# Minibinder mutations against a catfish interleukin

The target is an interleukin from catfish (Siluroidei), possibly a single domain of it: MRTTFSCVLCVLLVAACSAQTTSPKDLKTEGLLKQAINHLKFLINREKDNSMFLHSPTNDIKECCSRSALECFKSELKSITHKNQTVMKLARNLGKATIMNSVNTCTEEEIKKTKCMSCDSYPRVSSKQFLSNLQSRLQMAYSRL

The starting minibinder is: SRRRRLRRGFHQMWQRSQERMRQLRQQIQQTGDGQRRRELERQLRQQEEQMDRDRQWYMRRLL

In silico complex, binder last:
């Protein structure tokens, strides 16, 4: 009779089930953030200093401007997708609603009340610094998971 | 737990670094061209590099 095996298997399954507390949406968000962060690591390591200058959201943006800042990063990044395939893949990743939502911690009401800088108003920085600023924002979103 | 302590350290490093860079950018904005401005810009670059190193240290352990 396999009753004793069934009890042992149930204990092992319970342990496996406790590891499944993460929702499928959180797993998708985690995967997309890791992928984007790794694309950025590759690009930053290959980027030569002062190769070009891009408007970059800075570290002092208002909390409820995170989505508009990411839109600015995406828009600036799209202007250079022709440079290589990794930039194109990164730009496509940033266009996904899952990524856009992951950077936001504010309600829609709070966002509506917040006056955010236009993309053209952010300082122009080197492309290496631009990529590093983008990576840091995605790393902060990842740390909240 | 170790992971919770790492997350807390990452967020603290982030906050302190952002404040320092904000202060430097404000000072640079208020400073005309010259040696003082170039020194402030050097300090900002150093702070950005330090934040990059610290960020990568934490993320290697969190990812």

All structures and changes in binding described here are computed predictions, not measurements.

## Round 1: R55H

Q: Arg55, on the binder's second helix, hydrogen-bonds to the target's Ser132, Gln135 and Gln139 and rests against Ser136 and Gln139. What happens with histidine in its place?

A: Computed binding goes down sharply, and the starting design remains the incumbent. The variant cannot be placed reliably on the target. In this binder, a short ring may be a poor match for the polar patch that arginine spans.

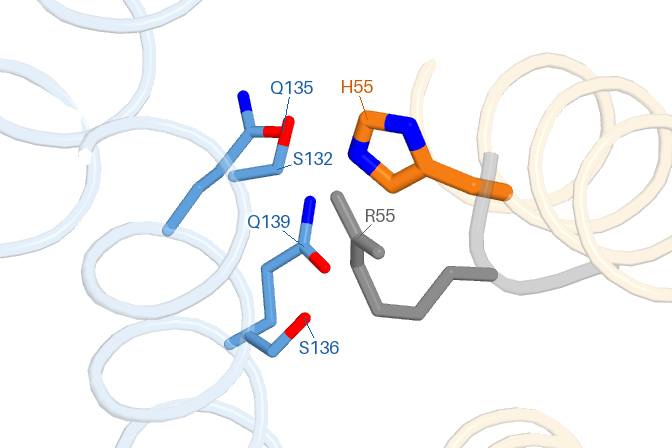
R55H, with the old side chain in gray, the new one in orange, and target residues Ser132, Gln135, Ser136 and Gln139 in blue. The close-ups each come from a single predicted structure, whose polar contacts are dashed; the text follows the consensus of the predictions, so the two can differ.

## Round 2: E48H

Q: Glu48, also on the binder's second helix, has no steady contact with the target. How does histidine fare here?

A: Predicted affinity is essentially unchanged, so the incumbent stays. His48 only grazes the target's Asn59, which suggests a position too peripheral to matter much.

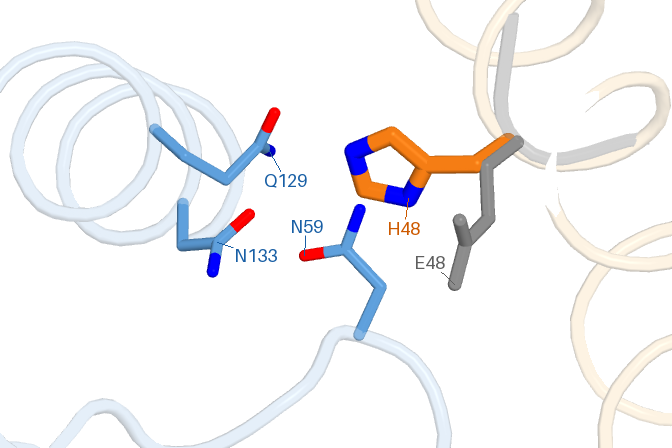
E48H near target residues Asn59, Gln129 and Asn133, with the old binder superimposed on the new pose.

## Round 3: F10L

Q: Phe10, on the binder's first helix, lies against the target's Gln139, Met140 and Ser143. What does a change to leucine do?

A: The variant underperforms in silico and is set aside. Leu10 keeps Met140 and Ser143 but loses Gln139, perhaps because its short, branched side chain covers less of the target helix. Among other shifts, binder Arg3 gains a salt bridge to target Glu30 but approaches the like-charged Lys34, and binder His11 leaves target Met140.

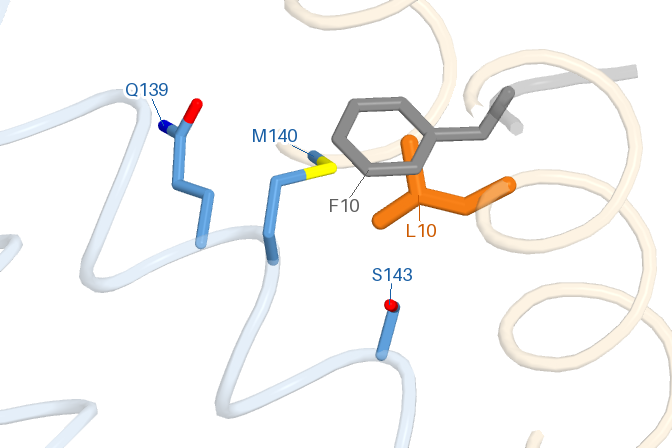
F10L beside target residues Gln139, Met140 and Ser143.

## Round 4: R7K

Q: Arg7, early in the binder's first helix, hydrogen-bonds to the backbone of target Ser143. What follows when lysine carries the positive charge instead?

A: Predicted affinity rises, and R7K becomes the incumbent. Lys7 rests on Ser143 and hydrogen-bonds to the backbone of Leu145, the last residue of the target chain, while binder His11 gains contact with target Arg144. Lysine's compact amino group may fit this chain end better than arginine's broad guanidinium.

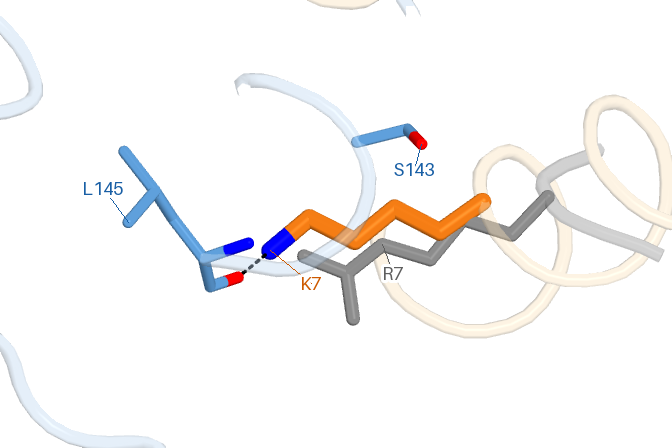
R7K with target residues Ser143 and Leu145.

## Round 5: F10Y

Q: Binder Phe10 still covers the target's Gln139, Met140 and Ser143. What is the effect of tyrosine, which adds a hydroxyl to the ring?

A: Computed binding holds steady, and Phe10 is retained. Tyr10 meets the same target residues, so the ring appears to do the work, with little added by the hydroxyl.

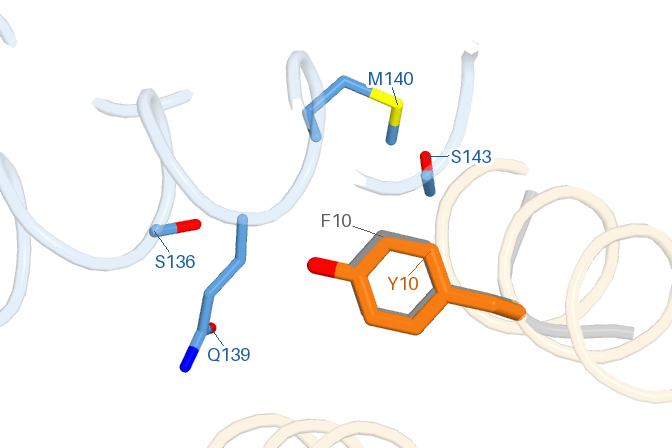
F10Y alongside target residues Ser136, Gln139, Met140 and Ser143.

## Round 6: R55K

Q: Binder Arg55 hydrogen-bonds to the target's Ser132, Gln135 and Gln139 and leans on Ser136. How does lysine compare?

A: Predicted affinity falls steeply, and the incumbent stands. Lys55 bonds only to Ser136, and the neighbouring binder Gln56 loses its hydrogen bond to Gln135. Positive charge alone seems not to be what this patch responds to.

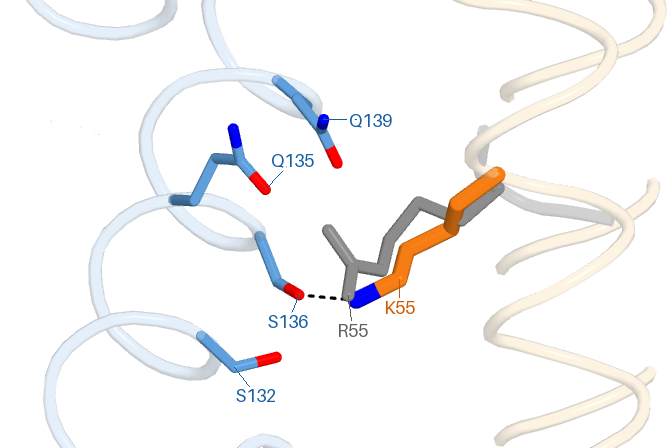
R55K among target residues Ser132, Gln135, Ser136 and Gln139.

## Round 7: R55Y

Q: What if tyrosine replaces binder Arg55 opposite its target partners Ser132, Gln135, Ser136 and Gln139?

A: This variant underperforms by a wide margin in silico and is dropped. No dependable bound arrangement emerges, so there are no new contacts to interpret. A rigid, bulky ring may be hard to accommodate against these polar side chains.

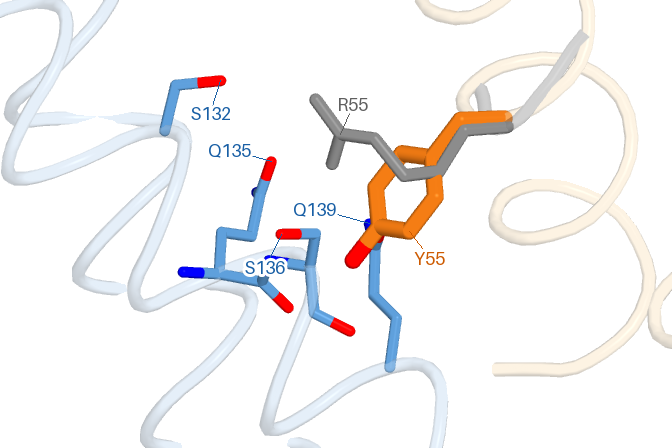
R55Y, with the variant superimposed on the earlier design's pose beside target residues Ser132, Gln135, Ser136 and Gln139.

## Round 8: W14E

Q: Trp14, on the binder's first helix, sits against the target's Ser136 and Met140. What does glutamate do there?

A: Computed binding goes down a long way, so Trp14 stays. The variant's placement on the target is uncertain. A likely cause is that a small, charged side chain cannot cover the nonpolar Met140 as an aromatic ring does, and is costly to remove from water.

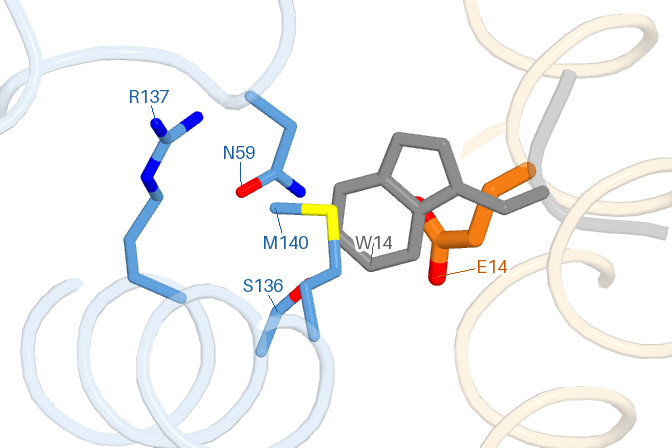
W14E with target residues Asn59, Ser136, Arg137 and Met140.

## Round 9: R55E

Q: Glutamate reverses the charge of binder Arg55, the hydrogen-bond partner of target Ser132, Gln135 and Gln139. What is the result?

A: Predicted affinity falls, though less than with lysine, and the incumbent is kept. Glu55 touches and hydrogen-bonds to target Ser136 alone. Binder Gln56 loses its bond to Gln135, binder Leu63 leaves target Ile37, and binder Trp14 trades packing against Ser136 for a hydrogen bond. Since reversal costs less than a like-charged replacement, fit probably matters more than charge.

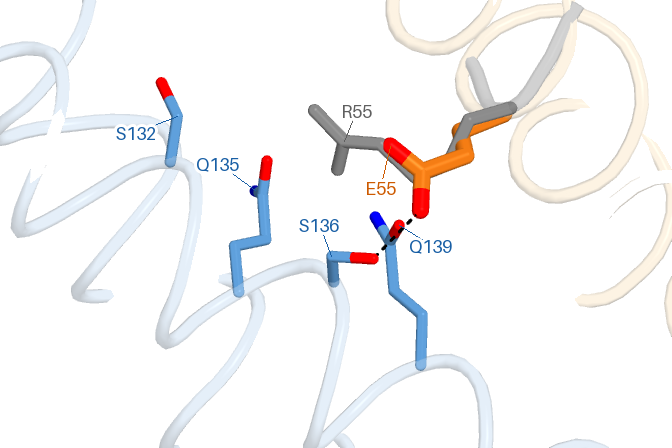
R55E facing target residues Ser132, Gln135, Ser136 and Gln139.

## Round 10: R55H

Q: Histidine again replaces binder Arg55, which engages target Ser132, Gln135, Ser136 and Gln139. How does it fare now that the binder carries Lys7?

A: Computed binding again goes down sharply, and the mutation is discarded. As before, the variant has no trustworthy placement. Lys7 apparently cannot offset a poorly suited residue on the other helix.

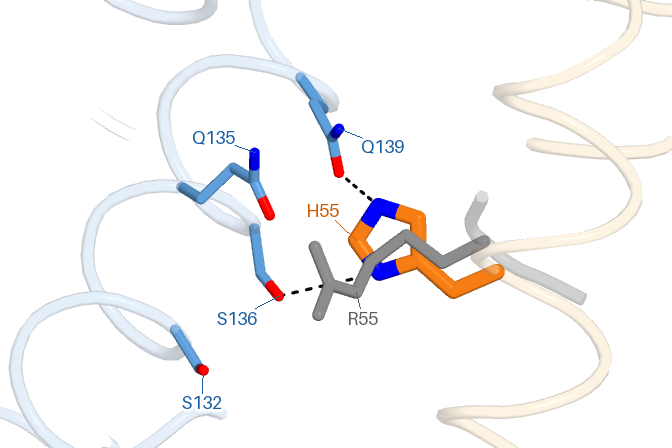
R55H next to target residues Ser132, Gln135, Ser136 and Gln139.

## Round 11: R25Y

Q: Arg25, late in the binder's first helix, only brushes Asp60 in a target loop. What does tyrosine change?

A: The variant is level with the incumbent in silico and is not adopted. Tyr25 skims target Thr58 and Asp60. Binder Met51 gains contact with target Asn59, while binder His11 loses target Arg144. The ring seems to find little surface to settle on.

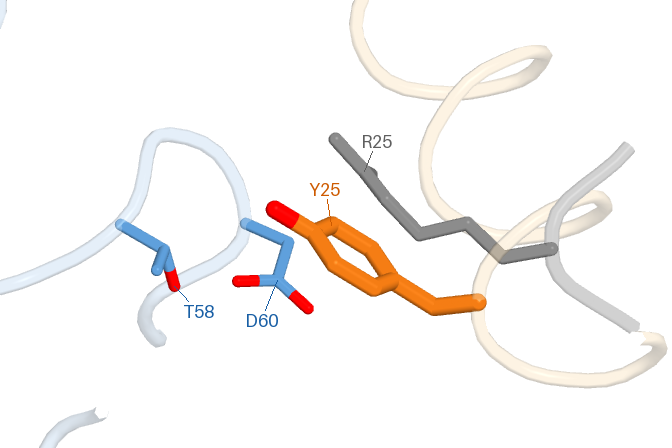
R25Y near target residues Thr58 and Asp60.

## Round 12: H11Q

Q: His11, on the binder's first helix, contacts the target's Met140, Ser143 and Arg144 and hydrogen-bonds to Ser143. How does glutamine perform?

A: Predicted affinity rises greatly, making R7K/H11Q the incumbent. Gln11 stays against Met140 and hydrogen-bonds to both the side chain and the backbone of Ser143. Its flexible amide plausibly meets these groups at better angles than a rigid ring can. Farther along, binder Trp14, Gln18 and Met21 gain contact with target Arg137, Asp60 and Asn59, respectively, although binder Arg55 no longer presses against target Gln139.

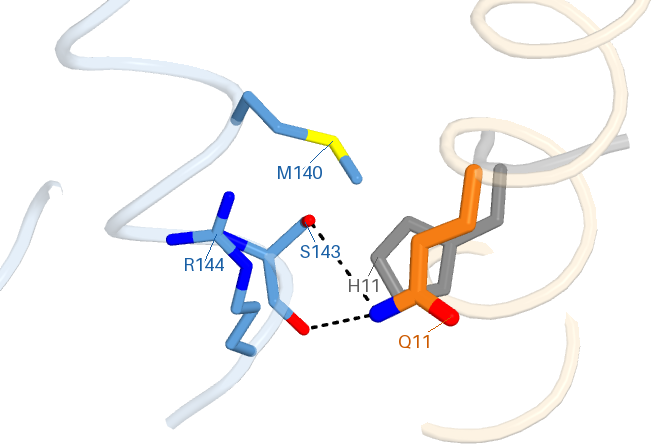
H11Q with target residues Met140, Ser143 and Arg144.

## Round 13: R55G

Q: Binder Arg55 now hydrogen-bonds to the backbone and side chain of target Ser132, as well as to Gln135 and Gln139, and touches Ser136. What happens when glycine removes its side chain?

A: Computed binding is about the same, and the incumbent keeps Arg55. Gly55 scarcely reaches Gln139, and binder Asp52 loses a hydrogen bond to Ser132. The contacts do not explain this tolerance. Gln11 may have made the binder less reliant on this patch, or glycine may avoid the misfit of larger replacements; these variants cannot separate the two ideas.

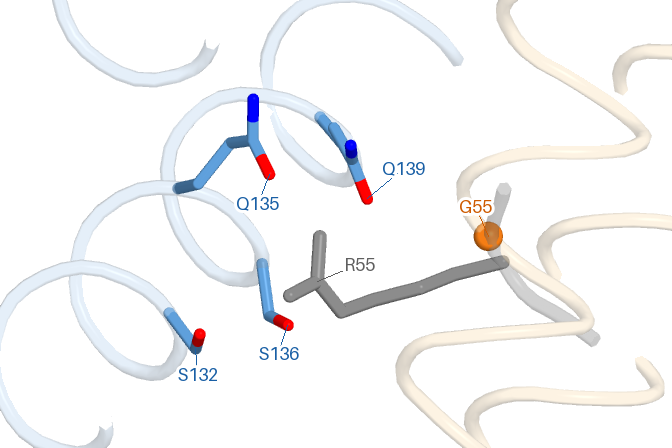
R55G opposite target residues Ser132, Gln135, Ser136 and Gln139.

## Round 14: W14F

Q: In the incumbent, binder Trp14 lies against the target's Arg137 and Met140. What does the smaller ring of phenylalanine do?

A: It outperforms tryptophan in silico, and R7K/H11Q/W14F takes over as incumbent. Phe14 keeps those contacts and adds target Ser136. The compact ring probably sits more snugly along the target helix while still giving Met140 a nonpolar partner.

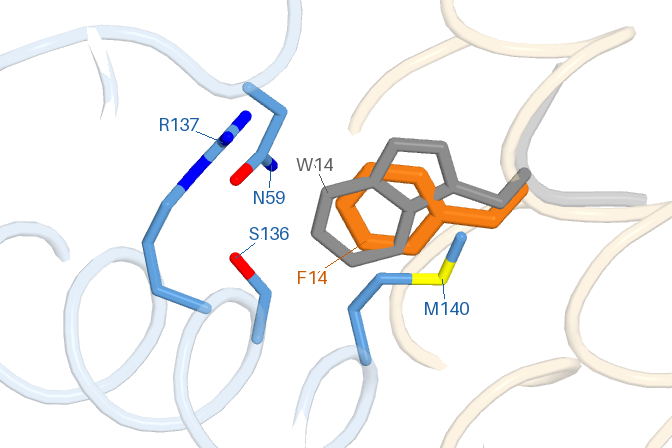
W14F beside target residues Asn59, Ser136, Arg137 and Met140.

## Round 15: R25N

Q: Binder Arg25 now rests on the target's Thr58 and Asp60 and forms a salt bridge with the latter. How does neutral, shorter asparagine compare?

A: Predicted affinity hardly moves, and Arg25 is retained. Asn25 hydrogen-bonds to Asp60, while binder Gln18 and Met21 lose touch with that residue. A salt bridge at the interface's edge may add little, since water competes for both charges.

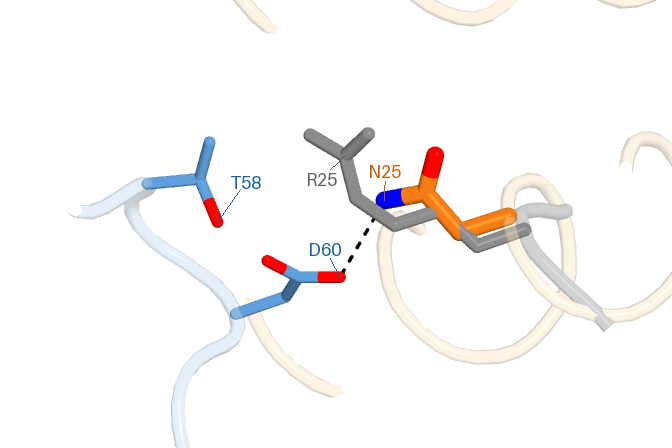
R25N with target residues Thr58 and Asp60.

## Round 16: M59W

Q: Met59, on the binder's second helix, nestles against the target's Gln139 and Tyr142. What comes of the much larger tryptophan?

A: The two designs are roughly tied in silico, so Met59 stays. Trp59 keeps these partners and also reaches target Ile37. Other contacts rearrange: binder Leu62 loses its backbone hydrogen bond to Tyr142, and binder Arg55 exchanges a hydrogen bond to target Ser132 for packing. The gains and losses may cancel.

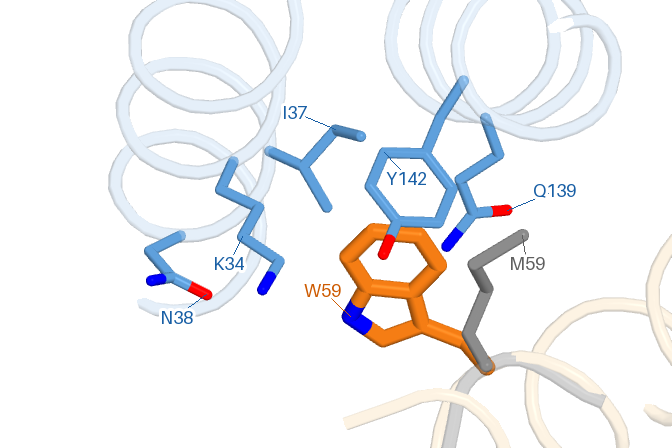
M59W among target residues Lys34, Ile37, Asn38, Gln139 and Tyr142.

## Round 17: F10M

Q: Binder Phe10 spans the target's Gln139, Met140 and Ser143. What happens when flexible methionine replaces the ring?

A: Computed binding stays level, leaving the incumbent in place. Met10 contacts Gln139 and Ser143 but not Met140. Among other changes, binder Arg3 gains a salt bridge to target Glu30, and binder Phe14 loses target Ser136. Like tyrosine and unlike leucine, methionine reaches Gln139, suggesting that reach counts for more than aromaticity here.

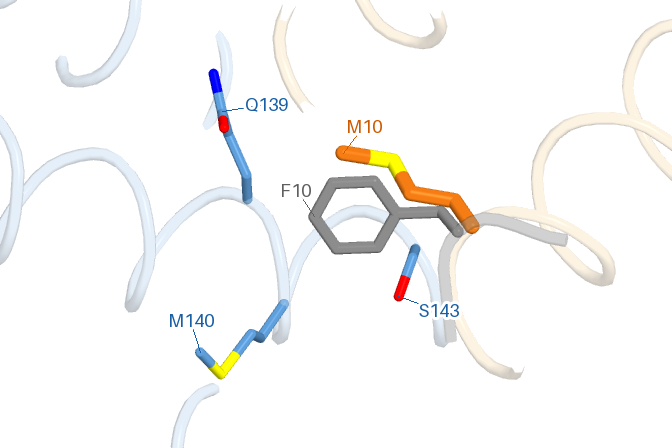
F10M against target residues Gln139, Met140 and Ser143.

## Round 18: R4H

Q: Arg4, near the start of the binder's first helix, makes only glancing contact with target Ser18. What does histidine do?

A: Predicted affinity is much the same, and the mutation is not kept. His4 has no lasting target contact, and there was probably little to lose.

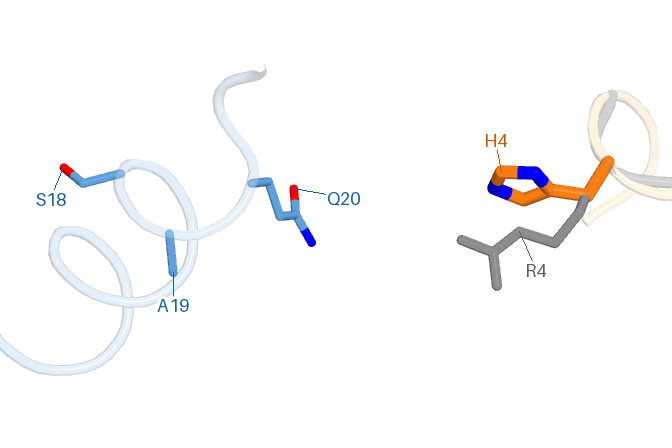
R4H near target residues Ser18, Ala19 and Gln20.

## The final design

The best design overall is R7K/H11Q/W14F, which far outperforms the starting design in silico and has a confidently predicted interface.

Its sequence is: SRRRRLKRGFQQMFQRSQERMRQLRQQIQQTGDGQRRRELERQLRQQEEQMDRDRQWYMRRLL

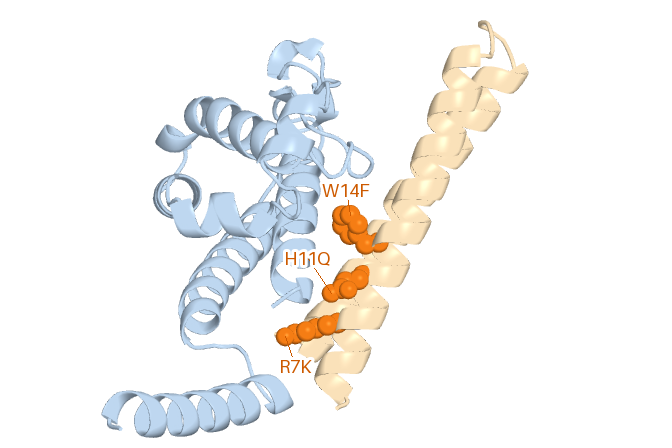
The whole final complex, with the target in pale blue, the binder in pale orange, and the R7K/H11Q/W14F side chains as orange spheres.

## What this target wants from a binder

The predictions favor a binder whose first helix fits closely against the end of the target chain, from Ser136 to Leu145. They prefer lysine at binder position 7, reaching the backbone of target Leu145, and glutamine at 11, hydrogen-bonding to target Ser143. Position 14 suits an aromatic ring against target Met140, with phenylalanine ahead of tryptophan. Position 10 appears to need a largely nonpolar side chain that reaches target Gln139, as phenylalanine, tyrosine and methionine do.

On the binder's second helix, Arg55 and Gln56 meet the polar patch around target Gln135, while binder Met59 and Leu63 cover target Tyr142. Arginine is the best-supported choice at 55, although glycine matches it in a binder carrying Gln11, so its hydrogen bonds are not always required.

The predictions argue against glutamate at binder position 14, leucine at 10, and histidine, lysine, tyrosine or glutamate at 55, all tried only before H11Q. Extra bulk at 59 and the mutations tried at the peripheral positions 4, 25 and 48 leave computed binding about where it was.